User: How can an antibody grip a surface where charged side chains crowd around hydrophobic ones? The target is an HTH lysR-type domain-containing protein from Chloroflexota.

Target sequence: MELRQLISFYHVARLRSVSKAARTLELGQPTVTTHLRKLEDEFDIVLFDRIKRPIQLTSEGSTLLELVTPVIQAVDTLKNPKRTTASAEDHS

Starting antibody Fv: VH: EVKLVESGGGLVAPGGSLKLSCAASGFTVSSNNMSWVRQTPEKRLEWVAYINGILNLIYYPDTVKGRFTISRDNAKNTLYLQMSSLKSEDTAIYYCIRVGAPDQYWGQGTTLTVSS VL: DVLMTQTPLSLPVSLGDQASISCRSSQTLLDFYGDFRLEWYLQKPGQSPKLLIYRGSDRASGVPDRFSGSGSGTDFTLKISRVEAEDLGVYYCFQSLYFPRTFGGGTKLEIK

Predicted structure:
């Protein structure tokens, strides 16, 4: 399990489109698909219902999205931490 | 050196209860996908319980749902199958499995006999 | 529930023969990525079942290349190019796309 696989899953789940997720991530669609496939193999689950349109999560996919969302949000926080400017000691 | 050792099988009257254990070594049960599969006297294989290690998703077929409970004890690195309201058709060899590919591991099995 | 039908029930062979075992599912096993969620297992006499093939055609660890899986949608085949004595036992197909996960009834590979 790698972070980039979880990121690919998060965006495909949110955007309900492999192509839109690929564009957002600046990746090829085959790369995004490979990330999802490796993730499904590791968890031994089916994440998406292929038959329905637009793409929908399975119940397993929804559970994974619930767990992954705070991980992605924590990564975003690390990239763009908010800082307080409360006192001079904090500027040292 | 992954190893799975089932225990707790025996002879039980119909309506009775029994708890199977699967002691695991060489991997952590809590982070791996685990299953129970049984083999009937007619040599048919039946999946009877599944637990996803990380997602903690649990599944049963309708034939055992409400009667069987899969669980694990992380401190003992042990998988369990609690069985109740046992029927003669539950007579089988019960295998504990670490699910996966390309590597998958099965225990030797423990035998449950449900008979009057 | 997905019904898995294996044929034949028994397959007598001579050592060195090619063997072919069929499995048919009552629903397509094609997943989102175009792979088949179909597995093959071998249970040798006195042993637990062992994974041979996953995703319809990928060999599990330590499985010789004389074993090959193929199929489409609902029809799947396991081939053994040159049967050896260690290949004797009961073969099961298994689907993992739908809950409940289900096995085929088995095919016994035995010496003529």
């Amino acid at each position: 399990m790698e972070l980039r696989q979880l990121i690919s899953f998060y965006h495909v789940a949110r955007l309900r489109s492999v192509s839109k997720a690929a564009r957002t991530l600046e990746l090829g669609q085959p790369t995004v698909t490979t990330h999802l496939r490796k993730l499904e193999d590791e968890f031994d689950i089916v994440l998406f219902d292929r038959i329905k349109r637009p793409i929908q999560l399975t119940s397993e996919g929804s559970t994974l999205l619930e767990l992954v969302t705070p991980v992605i949000q924590a990564v975003d926080t690390l990239k763009n931490p908010k800082r307080t400017t409360a006192s001079a000691e904090d500027h040292s | 050196e992954v190893k799975l050792v089932e225990s707790g099988g025996g002879l039980v009257a119909p309506g009775g209860s029994l708890k199977l254990s699967c002691a695991a070594s060489g991997f952590t049960v809590s982070s791996n996908n685990m299953s129970w599969v049984r083999q009937t006297p007619e040599k048919r294989l039946e999946w009877v319980a599944y637990i996803n290690g990380i997602l903690n998703l649990i599944y049963y077929p309708d034939t055992v749902k409400g009667r069987f409970t899969i669980s694990r004890d992380n401190a003992k690195n042990t998988l369990y199958l609690q069985m109740s309201s046992l029927k003669s058709e539950d007579t089988a060899i019960y295998y504990c499995i670490r699910v996966g590919a390309p590597d998958q591991y099965w225990g030797q099995g423990t035998t449950l006999t449900v008979s009057s | 529930d997905v019904l898995m039908t294996q044929t034949p029930l028994s397959l007598p062979v001579s050592l060195g023969d090619q063997a072919s075992i069929s499995c048919r599912s009552s629903q397509t096993l094609l997943d989102f990525y175009g792979d088949f969620r179909l597995e093959w297992y071998l249970q040798k006499p006195g042993q637990s079942p062992k994974l041979l093939i996953y995703r319809g055609s990928d060999r599990a660890s330590g499985v010789p290349d004389r074993f090959s899986g193929s199929g489409s949608g609902t029809d799947f085949t396991l081939k053994i190019s040159r049967v050896e004595a260690e290949d004797l036992g009961v073969y099961y197909c298994f689907q993992s796309l739908y809950f409940p996960r289900t096995f085929g009834g088995g095919t016994k590979l035995e010496i003529k």

Advisor: It has to cover the nonpolar patches while finding partners for the charges it buries. Here the target presents acidic E40, D41, D44 and E60, basic R37 and R50, and hydrophobic residues including F43, I45 and F48. Numbering is sequential along each chain, antibody chains included. Every structure and binding outcome here is computed, and nothing is measured. Each design is compared with the baseline, the best design so far.

User: Does combining heavy-chain Y50->F with light-chain R55->L loosen the hold on the target?

Advisor: Yes, the predicted hold is reduced. In the baseline, heavy-chain Y50 hydrogen-bonds to target D44, and light-chain R55 forms a salt bridge with target D41. Neither replacement can make those side-chain bonds, a likely cause, though the variant has no reliable pose to confirm it.

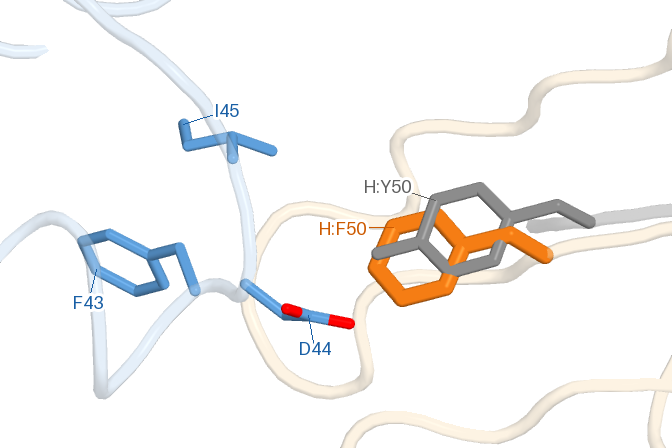
Heavy-chain Y50->F near target F43, D44 and I45, with the old side chain gray, the new one orange and target residues blue. Only one of the repeated predictions is pictured each time, with dashes for its possible hydrogen bonds; the text follows the consensus of the predictions, so the two can differ.

User: Is binding impaired by heavy-chain N33->M with light-chain Y33->F?

Advisor: No, predicted binding is preserved, and the baseline stays. The methionine trades a hydrogen bond to the target's F43 backbone for packing on F43 and D44. The phenylalanine loses the hydrogen bond to target E40 but still lies against T33, L36, R37 and E40, and its backbone bonds to R37. Losses and gains may cancel.

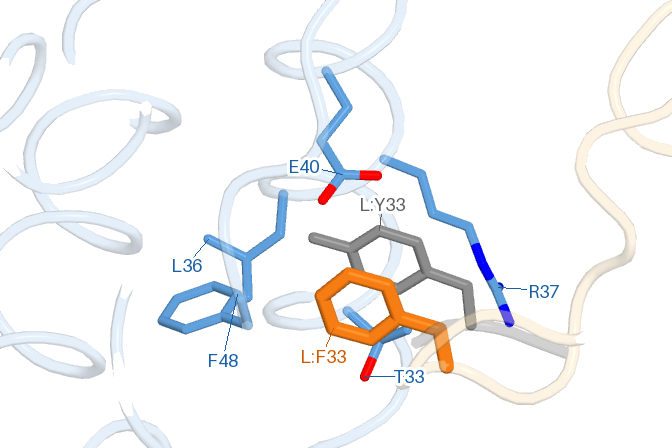
Light-chain Y33->F beside target T33, L36, R37 and E40.

User: Is binding worse or better with heavy-chain L57->S and light-chain D35->V?

Advisor: Worse, by prediction. The leucine rests against target E60, and the aspartate pairs with target R37. Serine offers less packing surface and valine has no charge, so either could matter. The model finds no dependable placement for this variant.

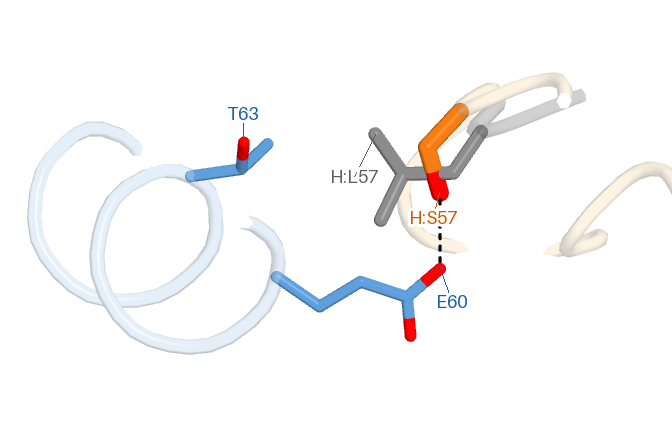
Heavy-chain L57->S near target E60 and T63.

User: Do heavy-chain I54->M, L55->R and Y59->A make the antibody stick better?

Advisor: No, they make predicted binding far worse. In the baseline, these CDR-H2 residues cover target F43, I45, L64 and E60. Arginine would bring a charge to hydrophobic I45 and L64, while alanine gives up the tyrosine's packing and hydrogen bond with E60. With no trustworthy pose, both explanations are inferences.

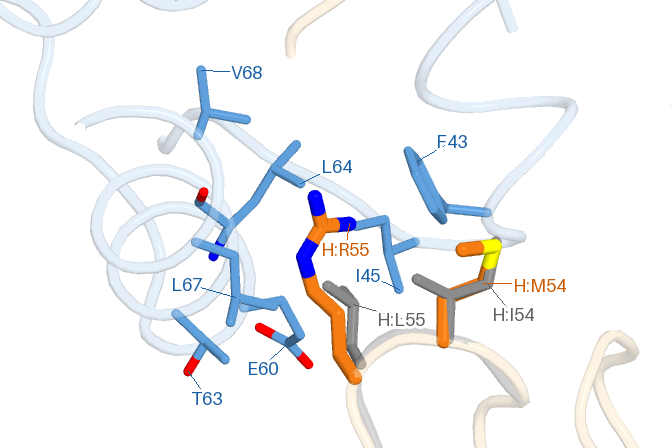
Heavy-chain L55->R and I54->M, laid onto the baseline pose, near target F43, I45 and L64.

User: If heavy-chain L55->D and L57->I and light-chain F99->Y were the only differences, would binding remain the same?

Advisor: No, it is predicted to fall sharply, leaving the pose uncertain. Heavy-chain L57 packs on target E60, which light-chain F99 only grazes, and both substitutions are conservative. The aspartate is the likelier culprit, since burying a carboxylate against target I45 and L64 is costly.

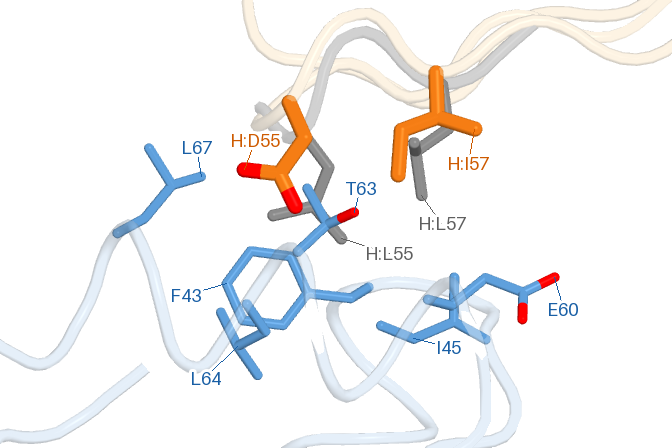
Heavy-chain L55->D and L57->I, overlaid on the baseline pose, near target I45, E60 and L64.

User: Do heavy-chain Y50->D and light-chain F32->Y weaken the hold?

Advisor: Yes, the computed hold is weaker, with no settled pose. Aspartate would replace a hydrogen-bond donor to target D44 with a like charge. Light-chain F32 nestles among target V18, F48, R50 and I55, a mostly nonpolar site that may not welcome a hydroxyl.

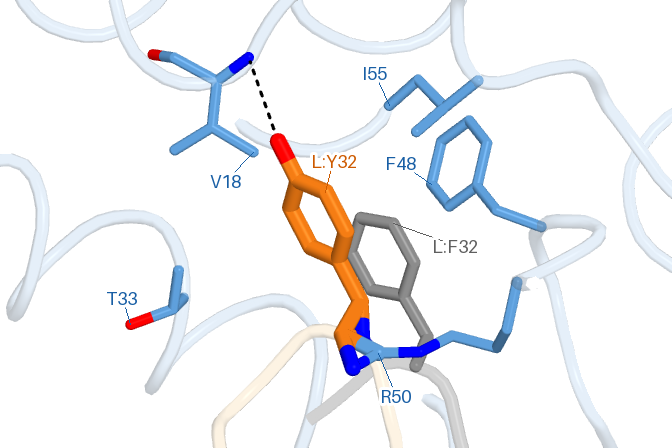
Light-chain F32->Y among target V18, F48, R50 and I55.

User: Does binding suffer with heavy-chain N33->H and light-chain L30->E?

Advisor: Not at all; predicted binding is greatly enhanced, and this becomes the baseline. Where asparagine bonds to the target's F43 backbone, histidine bonds to the E42 backbone and also packs on F43 and D44, so its ring supplies both polarity and surface. Heavy-chain I54 gains contact with target E42. The glutamate, replacing a leucine with no steady contact, just reaches the oppositely charged target R50. Either mutation, or both, could be responsible.

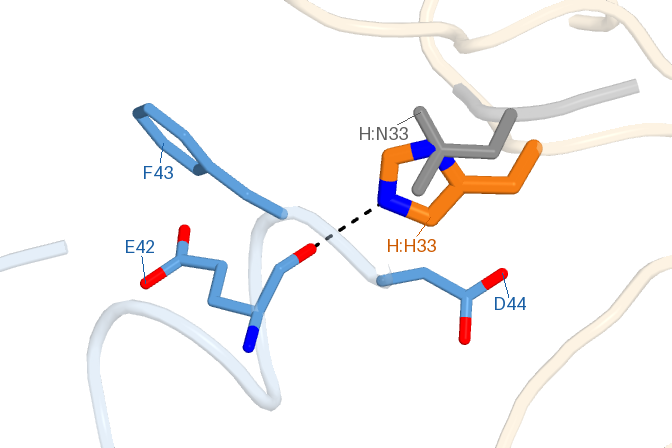
Heavy-chain N33->H beside target E42, F43 and D44.

User: Which way does binding go with heavy-chain L55->K and light-chain R101->N?

Advisor: It is predicted to be far worse, with no reliable pose. Heavy-chain L55 now packs on target F43 and I45, an unpromising place for a charge. Light-chain R101 holds target D44 through a salt bridge and a bond to its backbone, and short, neutral asparagine is unlikely to substitute.

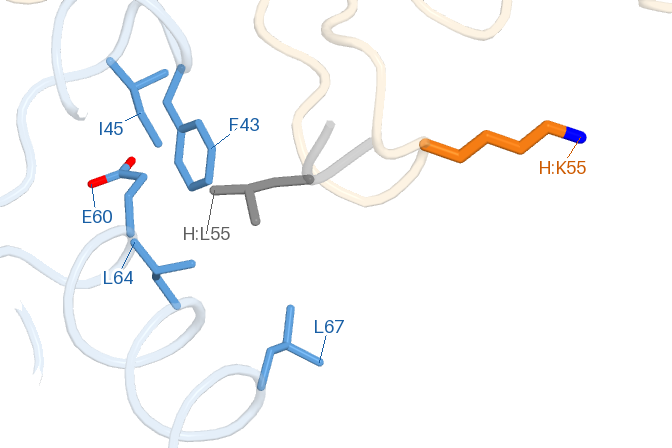
Heavy-chain L55->K, placed on the baseline pose, near target F43 and I45.

User: Do light-chain G56->A and F99->R improve binding?

Advisor: Yes, they improve predicted binding, and both carry forward. Neither original residue touches the target steadily, nor does the alanine. The arginine, in CDR-L3, forms a salt bridge with target E60 and a hydrogen bond to the D44 backbone, although heavy-chain L57 loses its packing on E60. A long cation suits this acidic region and probably explains the gain, but it is not tested alone.

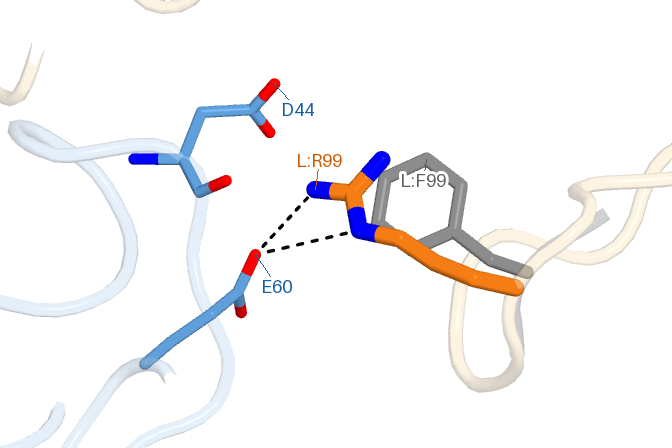
Light-chain F99->R near target D44 and E60.

User: Would binding stay the same with heavy-chain Y59->F and light-chain Y33->R?

Advisor: No, it is expected to decrease. Phenylalanine still packs on target E60 but cannot hydrogen-bond to it. The arginine gains a salt bridge with target E40, yet sits close to the positive target R37 and loses the tyrosine's backbone bond to it. Light-chain R99 also loses its bond to the target's D44 backbone. The new ion pair apparently fails to cover these costs.

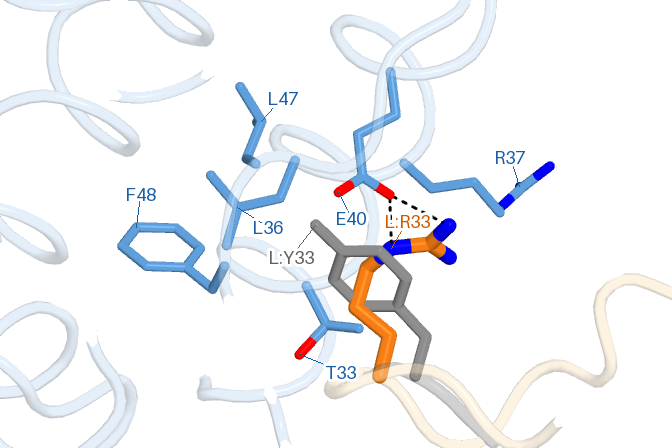
Light-chain Y33->R beside target T33, L36, R37 and E40.

User: Is the hold reduced by light-chain Y33->L, D35->G and R37->I?

Advisor: Yes, the modelled hold is reduced. Leucine keeps the packing on target T33, L36 and R37 but loses the hydrogen bonds to R37 and E40. Glycine and isoleucine remove salt bridges to target R37 and E40, respectively. Light-chain D31 picks up target R37, but packing and this one new pairing seem unable to replace CDR-L1's polar network.

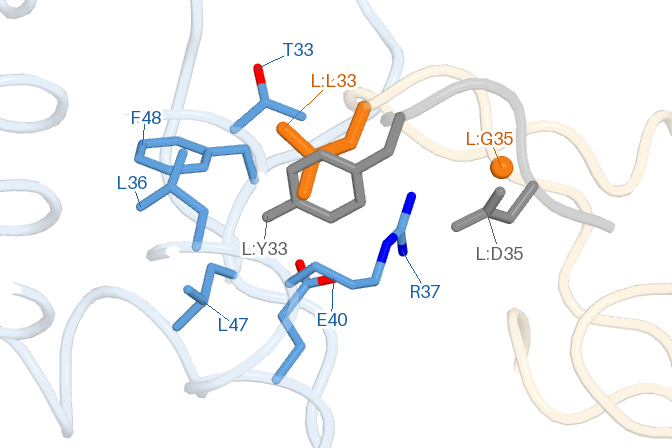
Light-chain Y33->L and D35->G near target T33, L36, R37 and E40.

User: Is binding impaired by heavy-chain L57->V with light-chain R101->K?

Advisor: Yes, the prediction shows it impaired. Valine loses only a marginal contact with target E60. Lysine keeps the positive charge but hardly reaches target D44, so that salt bridge goes, along with light-chain R99's bond to the D44 backbone. Arginine's reach and broad guanidinium group appear to matter.

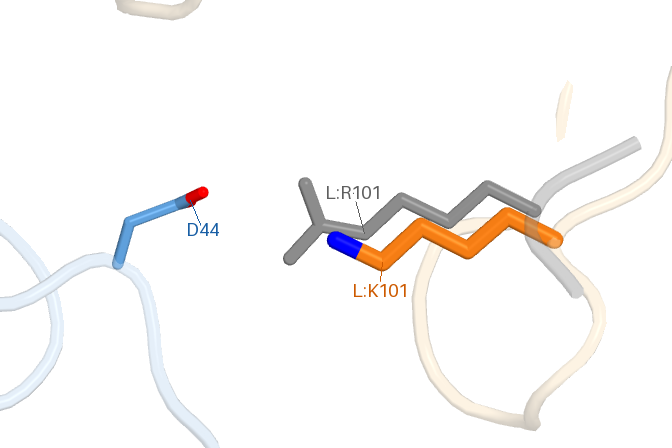
Light-chain R101->K near target D44.

User: Is binding better or worse with heavy-chain Y50->E and L55->H and light-chain R99->D?

Advisor: Far worse, as computed, and the pose is unresolved. The two new acids would face target D44 and E60, replacing their bonding partners with like charges. Histidine would also put a polar ring where leucine covers target F43 and I45. All three could contribute.

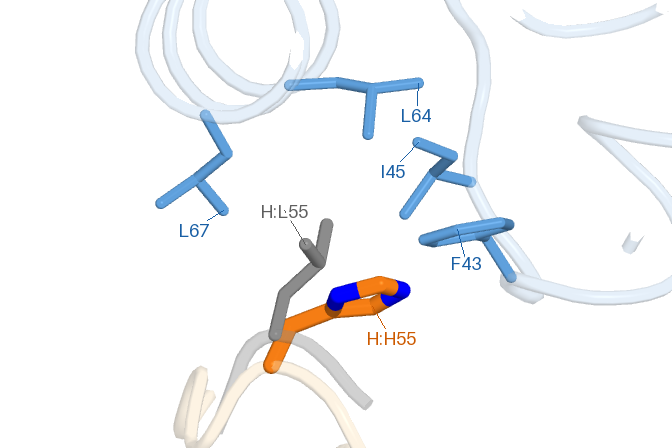
Heavy-chain L55->H, superimposed on the baseline pose, near target F43, I45 and L64.

User: Do heavy-chain I54->L and P102->K with light-chain Y33->H make the antibody stick better?

Advisor: Yes, predicted binding improves, making this the baseline. Leucine packs on target E42 and F43, as isoleucine does. Lysine brings a positive charge just within reach of target D41, where proline has no steady contact, and neighboring heavy-chain A101 now packs on D41. Histidine keeps the tyrosine's hydrogen bonds to target R37 and E40 and its packing on T33, L36 and R37. The added contact around D41 may help, but the contacts single out no mutation.

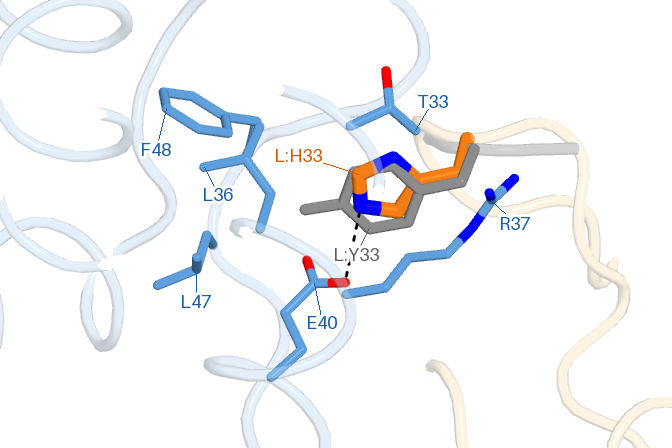
Light-chain Y33->H beside target T33, L36, R37 and E40.

User: With heavy-chain S31->T and light-chain D58->N and S96->T, would binding remain the same?

Advisor: Yes, it is predicted to stay about the same, so the baseline stands. None of these positions contacts the target steadily, before or after.

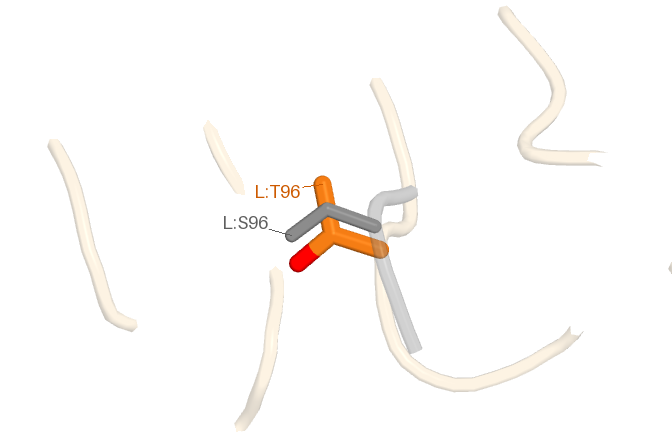
Light-chain S96->T, with no target residue close enough to draw.

User: Does heavy-chain S31->T with G100->L loosen the hold?

Advisor: No, the predicted hold is essentially unaffected. Neither position engages the target, so even the much bulkier leucine in CDR-H3 adds no steady contact.

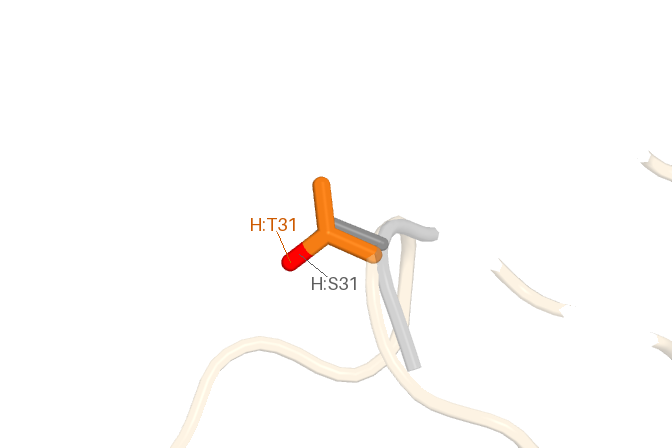
Heavy-chain S31->T, with no target residue in drawing range.

User: Is binding harmed by light-chain D58->N and S96->T on their own?

Advisor: No, it is preserved in the model. Removing a charge and adding a methyl group away from the target seem to matter little, with or without heavy-chain S31->T.

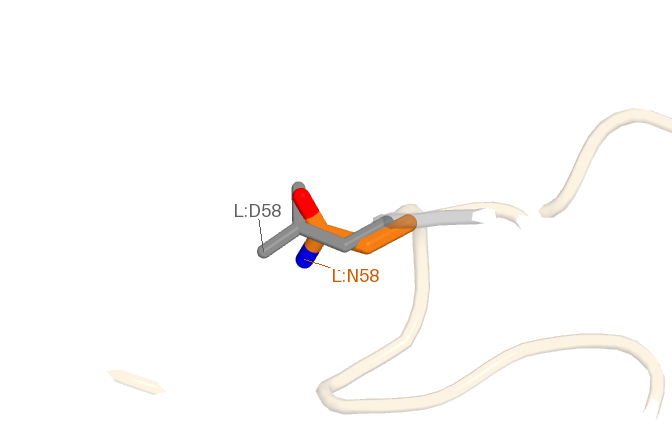
Light-chain D58->N, with no target residue near enough to show.

User: Is binding worse or better with heavy-chain S31->T and D103->S?

Advisor: Neither; predicted binding is roughly unchanged, and the baseline stays. Removing an acid might seem useful against an acidic site, but neither position has steady target contact in either form.

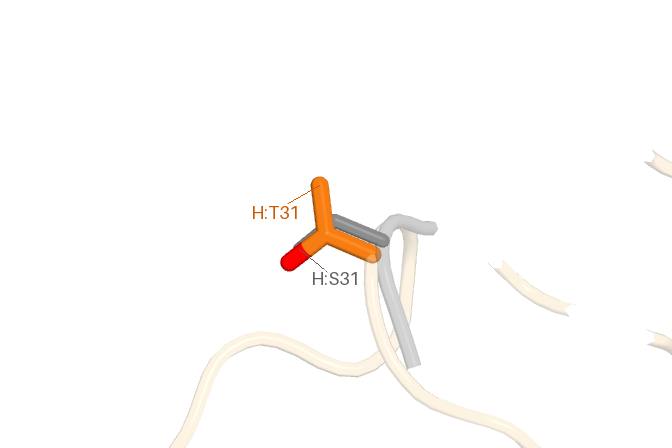
Heavy-chain S31->T, with no target residue close by.

User: Which design is best overall?

Advisor: The one carrying heavy-chain N33->H, I54->L and P102->K, plus light-chain L30->E, Y33->H, G56->A and F99->R. It is predicted to bind far better than the start, with a confidently modelled interface in which light-chain E30 now forms a salt bridge with target R50.

Final sequence: VH: EVKLVESGGGLVAPGGSLKLSCAASGFTVSSNHMSWVRQTPEKRLEWVAYINGLLNLIYYPDTVKGRFTISRDNAKNTLYLQMSSLKSEDTAIYYCIRVGAKDQYWGQGTTLTVSS VL: DVLMTQTPLSLPVSLGDQASISCRSSQTLEDFHGDFRLEWYLQKPGQSPKLLIYRASDRASGVPDRFSGSGSGTDFTLKISRVEAEDLGVYYCFQSLYRPRTFGGGTKLEIK

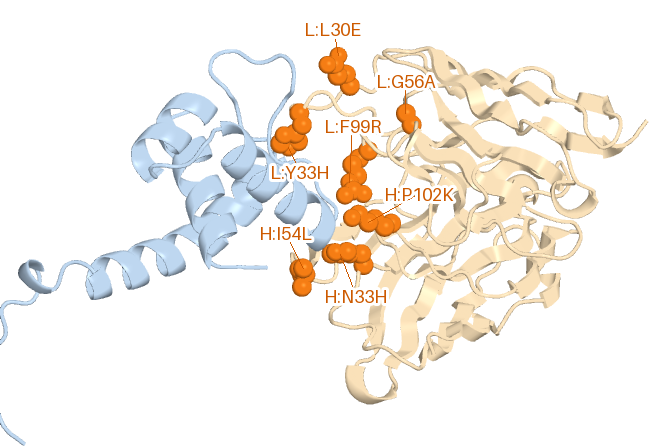
The final complex, with the target pale blue, the antibody pale orange and side chains that differ from the start as orange spheres.

User: What does this target want from a binder?

Advisor: The predictions favor cations and hydrogen-bond donors aimed at its acids. Light-chain R101 and heavy-chain Y50 hold target D44, while light-chain R99 and heavy-chain Y59 hold E60. Light-chain R37 and R55 pair with target E40 and D41. In return, the acidic light-chain E30 and D35 meet target R50 and R37.

They also favor nonpolar side chains on the hydrophobic patches: heavy-chain L54 and L55 around target F43, light-chain L97 on V46, and light-chain F32 among V18, F48 and I55. At position 33 of each chain, the best design has a histidine that both packs and hydrogen-bonds.

They disfavor charged or polar replacements for heavy-chain L55, acids facing target D44 or E60, shortening light-chain R101, and stripping the charges from CDR-L1. Because the mutations come in groups, these preferences are inferences, best supported at heavy-chain L55 and Y50, where every design with a replacement is predicted to bind worse.